Interviewer: One asparagine stands out on this target, sitting in an exposed loop with a glycine and a methionine right behind it. The target is an inorganic diphosphatase from Fulvivirga, an enzyme that splits pyrophosphate into phosphate. Its sequence reads: MKKITPIRVLNVLNKLLCEFLRSIYHFKPLLFVFSTLLLLNCTNNHYNEPAFSENGMAQMVIEIPAGTNLKYEFNPQSEKFEVEIIDGAKRSVNFLGYPGNYGFIPSTLMDTANGGDGDALDVLLISASLNRGQLIPIIPIAVLKLDDHGENDDKIIAIPAEESLRTINSMSLTDLQNDYPNVEKILKLWFTGYKDGIEFKGWDNEKQAMKVIIQYKK
The binder is a 63-residue miniprotein, and the starting design reads: SEVRMMQLMILNITLARAIKNGNSPELKQRIRDVIDRVKNDPDVDDDDVIEDIESFQREVLAQ

Co-folded model of the target and the binder:
Amino acid sequence: MKKITPIRVLNVLNKLLCEFLRSIYHFKPLLFVFSTLLLLNCTNNHYNEPAFSENGMAQMVIEIPAGTNLKYEFNPQSEKFEVEIIDGAKRSVNFLGYPGNYGFIPSTLMDTANGGDGDALDVLLISASLNRGQLIPIIPIAVLKLDDHGENDDKIIAIPAEESLRTINSMSLTDLQNDYPNVEKILKLWFTGYKDGIEFKGWDNEKQAMKVIIQYKK
Amino acid sequence: SEVRMMQLMILNITLARAIKNGNSPELKQRIRDVIDRVKNDPDVDDDDVIEDIESFQREVLAQ
């Protein structure tokens, strides 16, 4: 009787099966590793996102959605939006909620050598509530000039670059003052009233806002 | 460069005003074409871009 019939056929089939499984596992494991490497390279360090879109529009990252009171801030070490816990409660603004979406222009730094506070440029975006962590192109329309206990605390005032997101279409300080003077007053009163020690220093126009963004771009 | 960043911001705001005003599709496309040149052509002449910006702003404000 041929000894090769049952055992040799099984060995050949096992070898072919192992080679086939090894081929499938090589492709699948490599595909998974490649996919996870792509996900690992998708960092959430929002401070390093581009300050400008591909079309040359300034951009912001939203930290505090409009109408909310919790003082979320991006933590670049944890790569998360976090709120400080004070006496067992989340830190909040004890005032009217934020009068727009609040956040920062990524890849900017107001260095202390130029009188800055060492943080990215702050933006208040006039629109309906948007999502925390959203990167959004903006049109800078003004600078709200503020001093917080002797430190520069200026805010870039902006509208969304996307028309469908706008609640107002003011594209300059003059437009804002002519068409929506009460929005201008509300923004001034909100930022000087929500806490003590804020001094209003005036308004600068949209051209100055653009210059400030370029000046402090890293 | 800083000049090109400023030009792009001004061009994009000029386009946004053209959309707000309901300016012609032809004007809006001409503005988009200059934006694309400033982005993509390292040899674009800054004086030509400034002239284009001034022309676009006059056309947008003439409404």
């Amino acid at each position: 009787m041929k000894k090769i019939t049952p055992i040799r056929v099984l060995n050949v089939l096992n070898k072919l099966l192992c080679e086939f499984l090894r081929s499938i596992y090589h492709f699948k494991p490599l595909l998974f590793v490649f996919s996870t490497l792509l996900l690992l390279n998708c960092t959430n360090n929002h401070y390093n996102e581009p300050a400008f879109s591909e079309n040359g529009m300034a951009q912001m990252v939203i930290e505090i959605p409009a109408g909310t009171n919790l003082k979320y801030e991006f933590n670049p070490q944890s790569e998360k939006f976090e709120v400080e816990i004070i006496d067992g409660a989340k830190r909040s603004v004890n005032f009217l909620g934020y009068p727009g979406n609040y956040g920062f222009i990524p890849s900017t730094l107001m260095d202390t050598a130029n009188g800055g506070d060492g943080d990215a440029l702050d933006v208040l975006l006039i629109s309906a509530s948007l999502n925390r962590g959203q990167l959004i192109p903006i049109i800078p329309i003004a600078v709200l000039k503020l001093d917080d206990h002797g430190e520069n605390d200026d805010k870039i005032i902006a509208i969304p670059a996307e028309e469908s997101l706008r609640t107002i279409n003011s594209m300059s300080l003059t437009d804002l003052q002519n068409d929506y003077p009460n929005v201008e007053k509300i923004l001034k009163l909100w930022f000087t009233g929500y806490k003590d020690g804020i001094e209003f220093k005036g308004w600068d126009n949209e051209k100055q806002a653009m210059k400030v963004i370029i000046q402090y771009k890293k | 460069s800083e000049v090109r960043m400023m030009q792009l911001m001004i061009l994009n705001i000029t386009l946004a005003r053209a959309i707000k005003n309901g300016n012609s599709p032809e004007l809006k496309q001409r503005i988009r074409d200059v934006i694309d040149r400033v982005k993509n052509d390292p040899d674009v002449d800054d004086d030509d871009v400034i002239e284009d910006i001034e022309s676009f702003q006059r056309e947008v404000l003439a409404q």
What does that asparagine do?

Designer: It is N55 of the target, and two binder residues reach it. N12 hydrogen-bonds to its backbone, and K39 hydrogen-bonds to N55 as well. N12 sits on the binder's first helix, which supplies nearly all the interface, while K39 is the one contact from the second helix. Around N55 the target offers greasy surface: F52 and M57 in the same loop region, M210 and I214 on a helix, and M171 in another loop. Charged residues such as D175, K211 and K217 lie among them. All of this, structures and binding outcomes alike, is computed; nothing here has been measured at the bench.

Interviewer: Take a mutant with two edits, R17→K/I35→M. What do the old residues touch?

Designer: R17, on the first helix, lies against the target's M171 and forms a salt bridge with its D175. I35, on the second helix, has no steady contact with the target. The mutant is predicted to bind worse, so the working design stays as it is. The model gives no placement of the mutant that can be trusted, so the new contacts are unknown. Lysine keeps the positive charge, and nothing here says which edit does the harm.

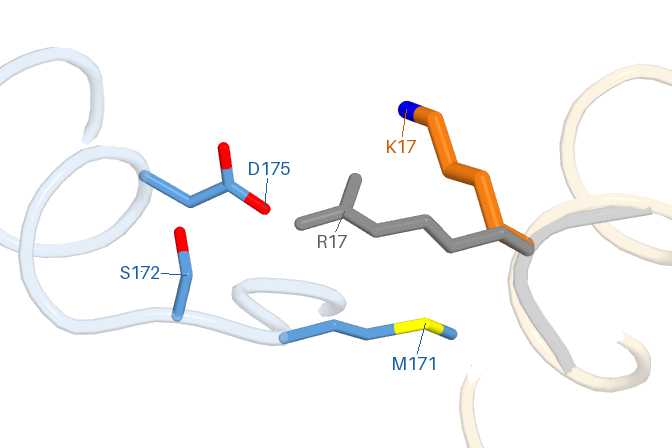
R17→K near the target's M171, S172 and D175, with the old side chain in gray, the new one in orange and the target in blue. Dashes in these pictures mark polar contacts in a single prediction; the discussion ignores those that don't recur across predictions.

Interviewer: And I35→M alone?

Designer: That separates the pair. I35 still has no steady target contact to lose. Even so, computed binding goes down, again without a reliable pose. This edit is therefore enough to cause a loss by itself, and R17→K remains unjudged. The contacts don't explain the result; a disturbance within the binder itself is possible, but that is a guess.

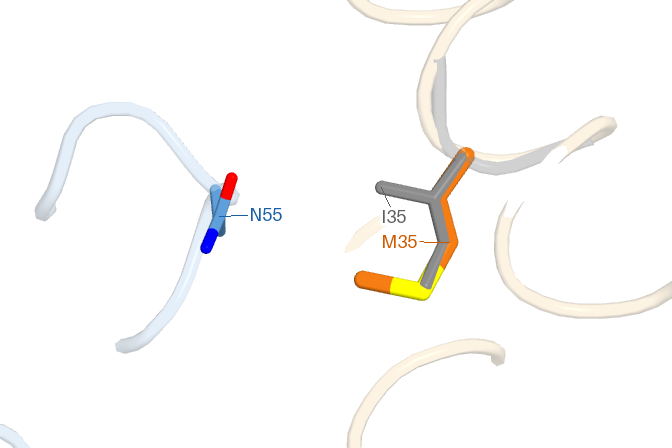
I35→M, drawn with the target's N55.

Interviewer: Next is M9→F/R17→H. Where does M9 sit?

Designer: It is in the middle of the first helix, against the target's F52, M210 and I214. R17 has the contacts with M171 and D175 already described. The mutant scores below the working design, which stays unchanged. No dependable pose comes with it. Phenylalanine is bulkier and more rigid than methionine, and histidine is a weaker partner for D175 than arginine, so either edit could plausibly contribute. The pair can't be split.

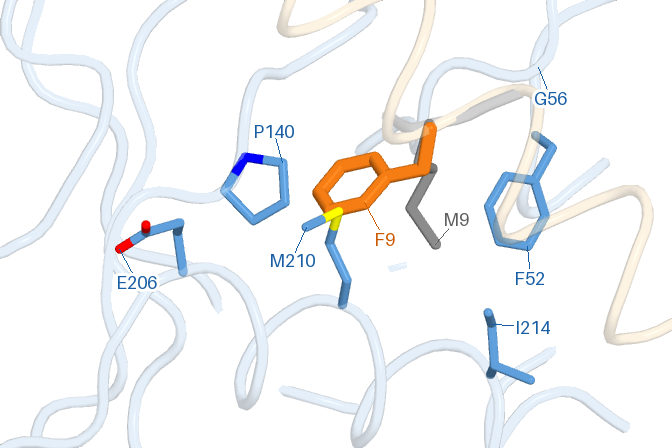
M9→F, with the target's F52, G56, P140, E206, M210 and I214.

Interviewer: Back to the loop asparagine. The edit is N12→E.

Designer: N12 makes the hydrogen bond to the backbone of the target's N55 and also lies against M57. Here the predicted loss is large, and the edit is dropped. The model can't place the mutant with confidence. Glutamate is longer than asparagine and carries a negative charge, so it probably can't stand in for N12 in the same space.

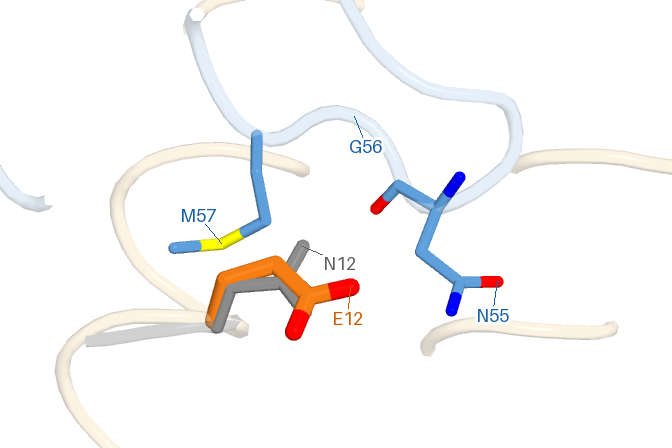
N12→E beside the target's N55, G56 and M57.

Interviewer: What about M9→L, with R17 left alone this time?

Designer: M9 still touches F52, M210 and I214 on the target, and leucine is also greasy. Yet the mutant is predicted to bind worse, and the working design keeps its methionine. Its pose is too uncertain to read contacts from. Leucine's side chain is shorter and branched, so a likely reason is that it fills the space between those three residues less well.

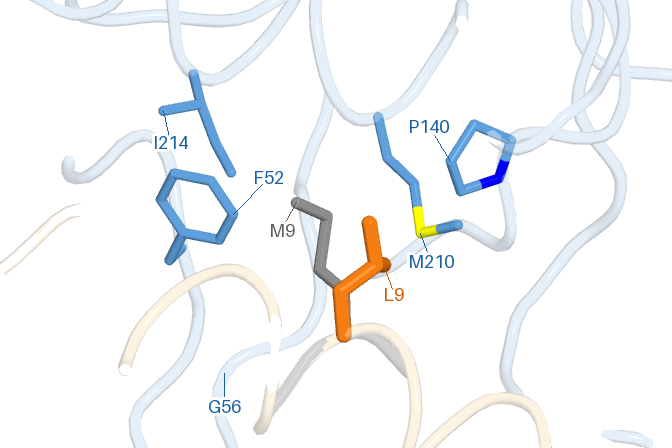
M9→L, with the target's F52, G56, P140, M210 and I214.

Interviewer: Now E2→D/R32→Q.

Designer: E2 is near the start of the first helix and rests on the target's I214. R32, on the second helix, has no steady target contact. This mutant is predicted to improve binding, and both edits are carried forward. D2 still rests on I214, and Q32 still touches nothing steadily. The listed contacts are unchanged, so they don't explain the gain, and credit can't be divided between the two edits.

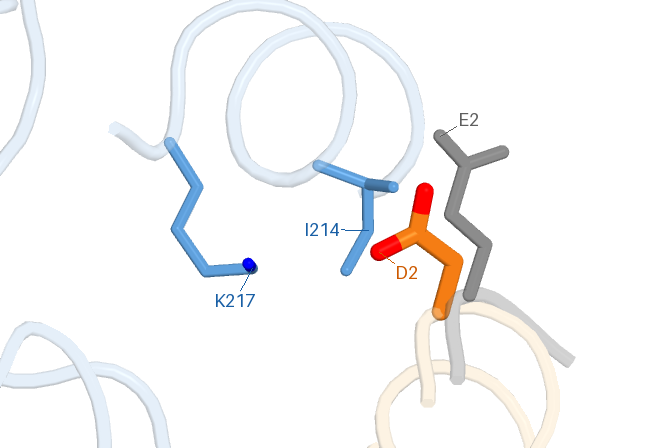
E2→D, with the target's I214 and K217.

Interviewer: With D2 and Q32 in place, the next edit is M6→L.

Designer: M6 packs against M210 and K211 on the target's helix. Computed binding goes down sharply, and M6 stays. There is no pose firm enough to show what L6 does. As at position 9, leucine is greasy but shorter than methionine, and the lost reach is a reasonable suspect.

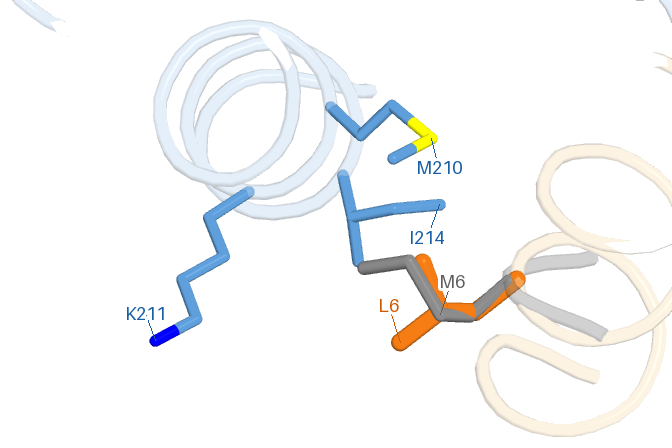
M6→L, with the target's M210, K211 and I214.

Interviewer: Then the second helix's contact, K39→F.

Designer: K39 hydrogen-bonds to the target's N55 and lies against it. The mutant scores far below the working design, so the lysine is kept. The prediction offers no credible position for F39. Phenylalanine has neither a charge nor a hydrogen-bonding group in its side chain, so it can't replace the polar contact with N55.

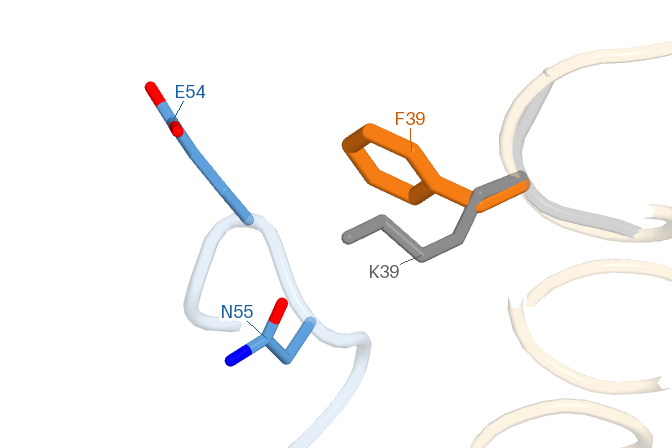
K39→F, with the target's E54 and N55.

Interviewer: Another pair: N12→Q/R17→Q.

Designer: N12 holds the backbone of the target's N55 and touches M57; R17 touches M171 and pairs with D175. The predicted loss is large, and neither edit is kept. Once more the pose is unreliable. Glutamine is neutral but longer than asparagine, which hints that length matters at position 12 as well as charge. It also removes the positive charge opposite D175, so the blame may be shared.

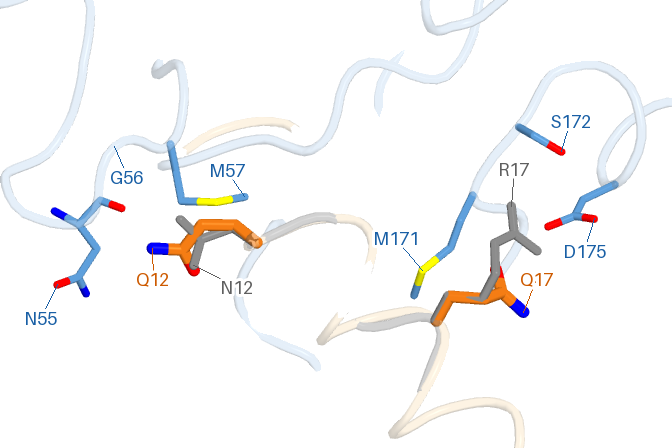
R17→Q/N12→Q, with the target's N55, G56, M57, M171, S172 and D175.

Interviewer: L8→N puts a polar residue on that same face.

Designer: L8 lies against G56, next to the target's N55. The edit is predicted to impair binding badly, and L8 remains. No new contacts can be read, because the mutant's pose isn't trustworthy. Asparagine is polar where leucine is greasy, so the likely cost is a lost hydrophobic contact against the loop.

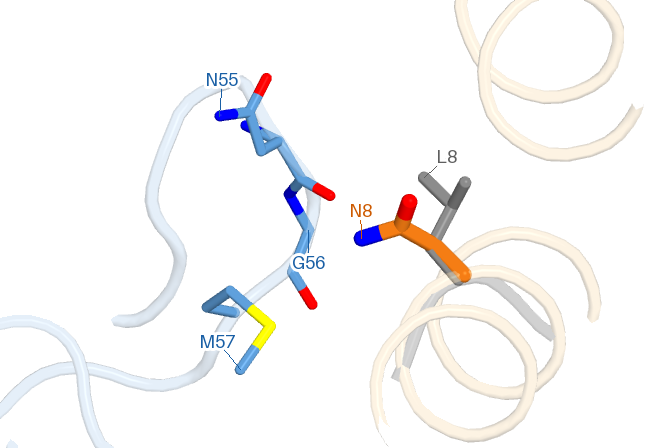
L8→N, with the target's N55, G56 and M57.

Interviewer: And I13→T, which also trades a greasy residue for a more polar one?

Designer: I13 packs against the target's I139 and M210. This time there is a large predicted gain, and T13 joins D2 and Q32 in the working design. T13 keeps I139 but loses M210. Elsewhere, M5 no longer touches K217 and I10 no longer touches M210. The design scores much higher with fewer contacts, so the contact list doesn't account for the gain. Perhaps the smaller, more polar threonine simply suits this spot better.

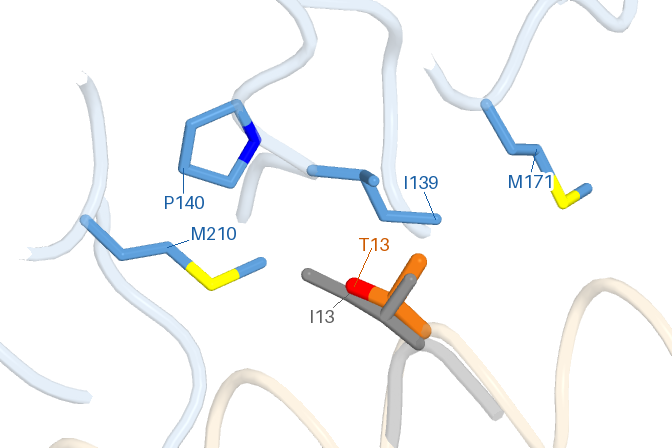
I13→T, with the target's I139, P140, M171 and M210.

Interviewer: Farther along the helix, A16→T/K20→L.

Designer: A16 sits against the target's M171. K20 hydrogen-bonds to the backbone of N169 and touches both N169 and M171. The mutant is predicted to bind far worse, so both original residues stay. Its pose can't be relied on. Leucine can't make K20's hydrogen bond, and threonine is bulkier than alanine, but the result doesn't say which matters more.

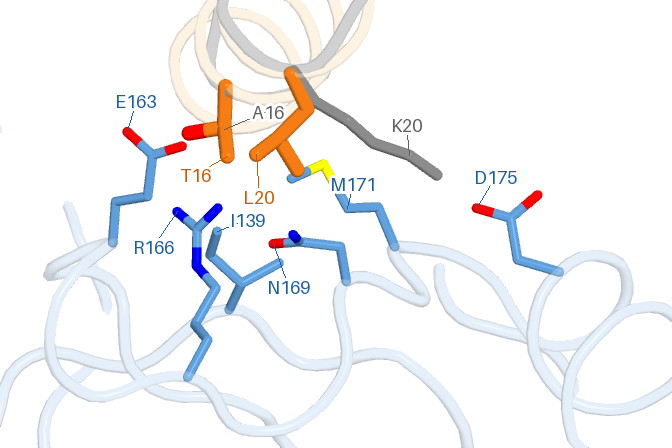
K20→L/A16→T, with the target's I139, E163, R166, N169, M171 and D175.

Interviewer: N40→K adds a positive charge beside K39.

Designer: N40 has no steady contact with the target. Computed binding stays about level, and the edit isn't adopted. K40 has no steady contact either, although M5 now touches the target's K217. A residue that reaches nothing on the target offers little to gain or lose, which fits the flat result.

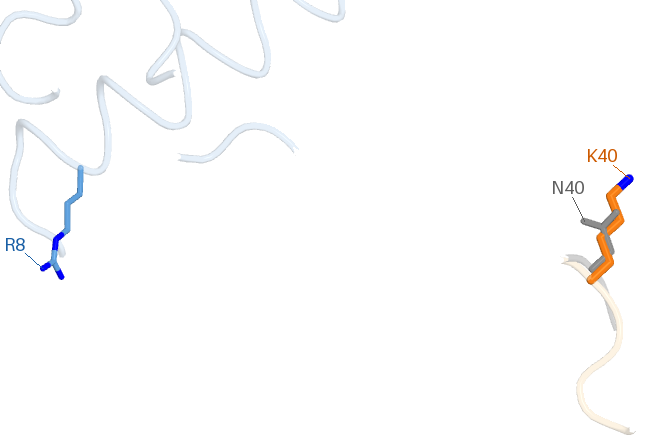
N40→K, with the target's R8.

Interviewer: A16→R, on its own?

Designer: The alanine touches the target's M171 and has very little side chain. The mutant scores far below the working design, and A16 stays. Where the arginine would go isn't confidently predicted. It is much larger than alanine and charged, so crowding against the target is the simplest inference.

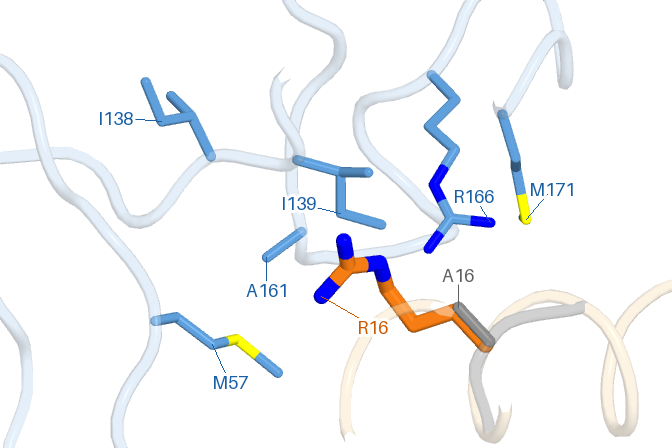
A16→R, with the target's M57, I138, I139, A161, R166 and M171.

Interviewer: Next, M9→H/K20→R.

Designer: M9 touches F52, M210 and I214; K20 holds the backbone of the target's N169 and touches N169 and M171. There is a large predicted loss, and the pair is rejected. This mutant does have a readable pose. R20 keeps K20's contacts and adds a salt bridge with D175, while H9 keeps only M210. D2 and M5 also lose I214, M6 gains it, and L8 shifts from G56 to N55. The more polar histidine probably gives up greasy contact, though the edits aren't tested apart.

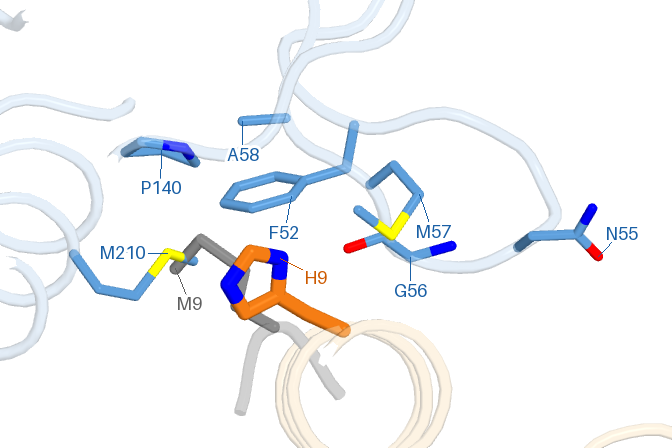
M9→H, with the target's F52, N55, G56, M57, A58, P140 and M210.

Interviewer: K39→R keeps the charge at the second helix's contact.

Designer: K39 hydrogen-bonds to the target's N55 and packs there. The arginine leaves predicted binding roughly where it was, so the working design keeps lysine. R39 still lies against N55, but its hydrogen bond now goes to the backbone of E54. Both side chains are long and positively charged, which may be why either is tolerated.

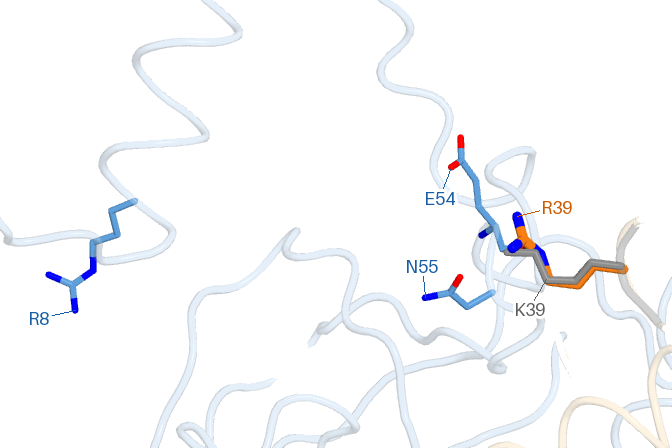
K39→R, with the target's R8, E54 and N55.

Interviewer: I10→E puts a negative charge on the first helix.

Designer: I10 makes only a faint contact with the target's M210. The mutant is predicted to bind better, and E10 is carried forward with D2, T13 and Q32. E10 grazes both K207 and M210, while M5 loses its contact with I214. Glutamate's charge is opposite to that of K207, so a mild attraction may help, though the contact is slight.

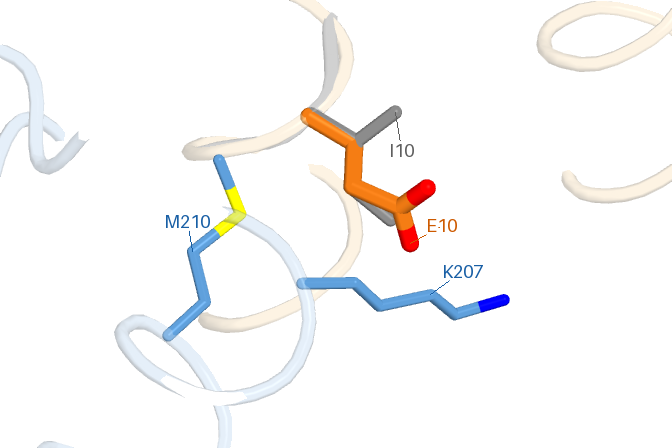
I10→E, with the target's K207 and M210.

Interviewer: And K39→L, in that updated design?

Designer: K39 still has its hydrogen bond and its packing on the target's N55. The predicted loss is large, and the lysine stays. L39 has no steady contact with the target, although M5 regains I214. Leucine can't form the polar contact, which agrees with the result for phenylalanine here.

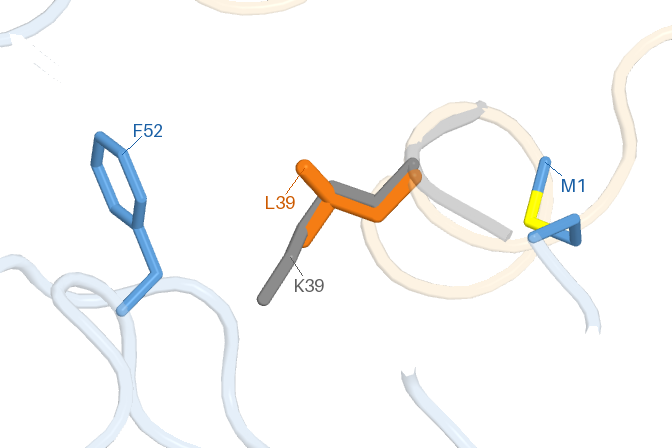
K39→L, with the target's M1 and F52.

Interviewer: Which design is best overall?

Designer: The one carrying E2→D, I10→E, I13→T and R32→Q. It is predicted to bind far better than the starting design, and its modelled interface is confident. D2 now forms a salt bridge with the target's K217 as well as resting on I214. Its sequence is: SDVRMMQLMELNTTLARAIKNGNSPELKQRIQDVIDRVKNDPDVDDDDVIEDIESFQREVLAQ

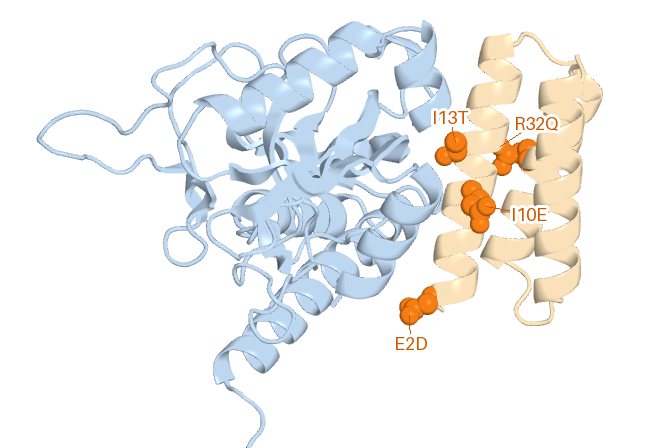
The whole final complex, with the target in pale blue, the binder in pale orange and the side chains that differ from the start as orange spheres.

Interviewer: So what does this target want from a binder?

Designer: The predictions favor a first helix that is greasy where it meets F52, G56, M210 and I214. Methionine is the best residue tried at positions 6 and 9: leucine scores below it at both, and phenylalanine and histidine at 9 do no better, though each comes with a second edit. Position 8 favors leucine over asparagine.

Around N55, the predictions favor asparagine at 12 and a long, positive side chain at 39, where lysine and arginine score alike and greasy replacements do badly. Position 16 should stay small, since arginine fares badly there; threonine does too, but alongside another edit. At 17 and 20, keeping a positive charge near D175 and N169 looks sensible, but every change there is paired, so that advice is tentative.

Greasy isn't better everywhere. Threonine at 13 and glutamate at 10, near K207, are both predicted gains. An acid at 2 suits the neighborhood of K217, though the gain from aspartate there can't be separated from R32→Q. And I35 deserves caution: it touches nothing steadily on the target, yet changing it still costs predicted binding.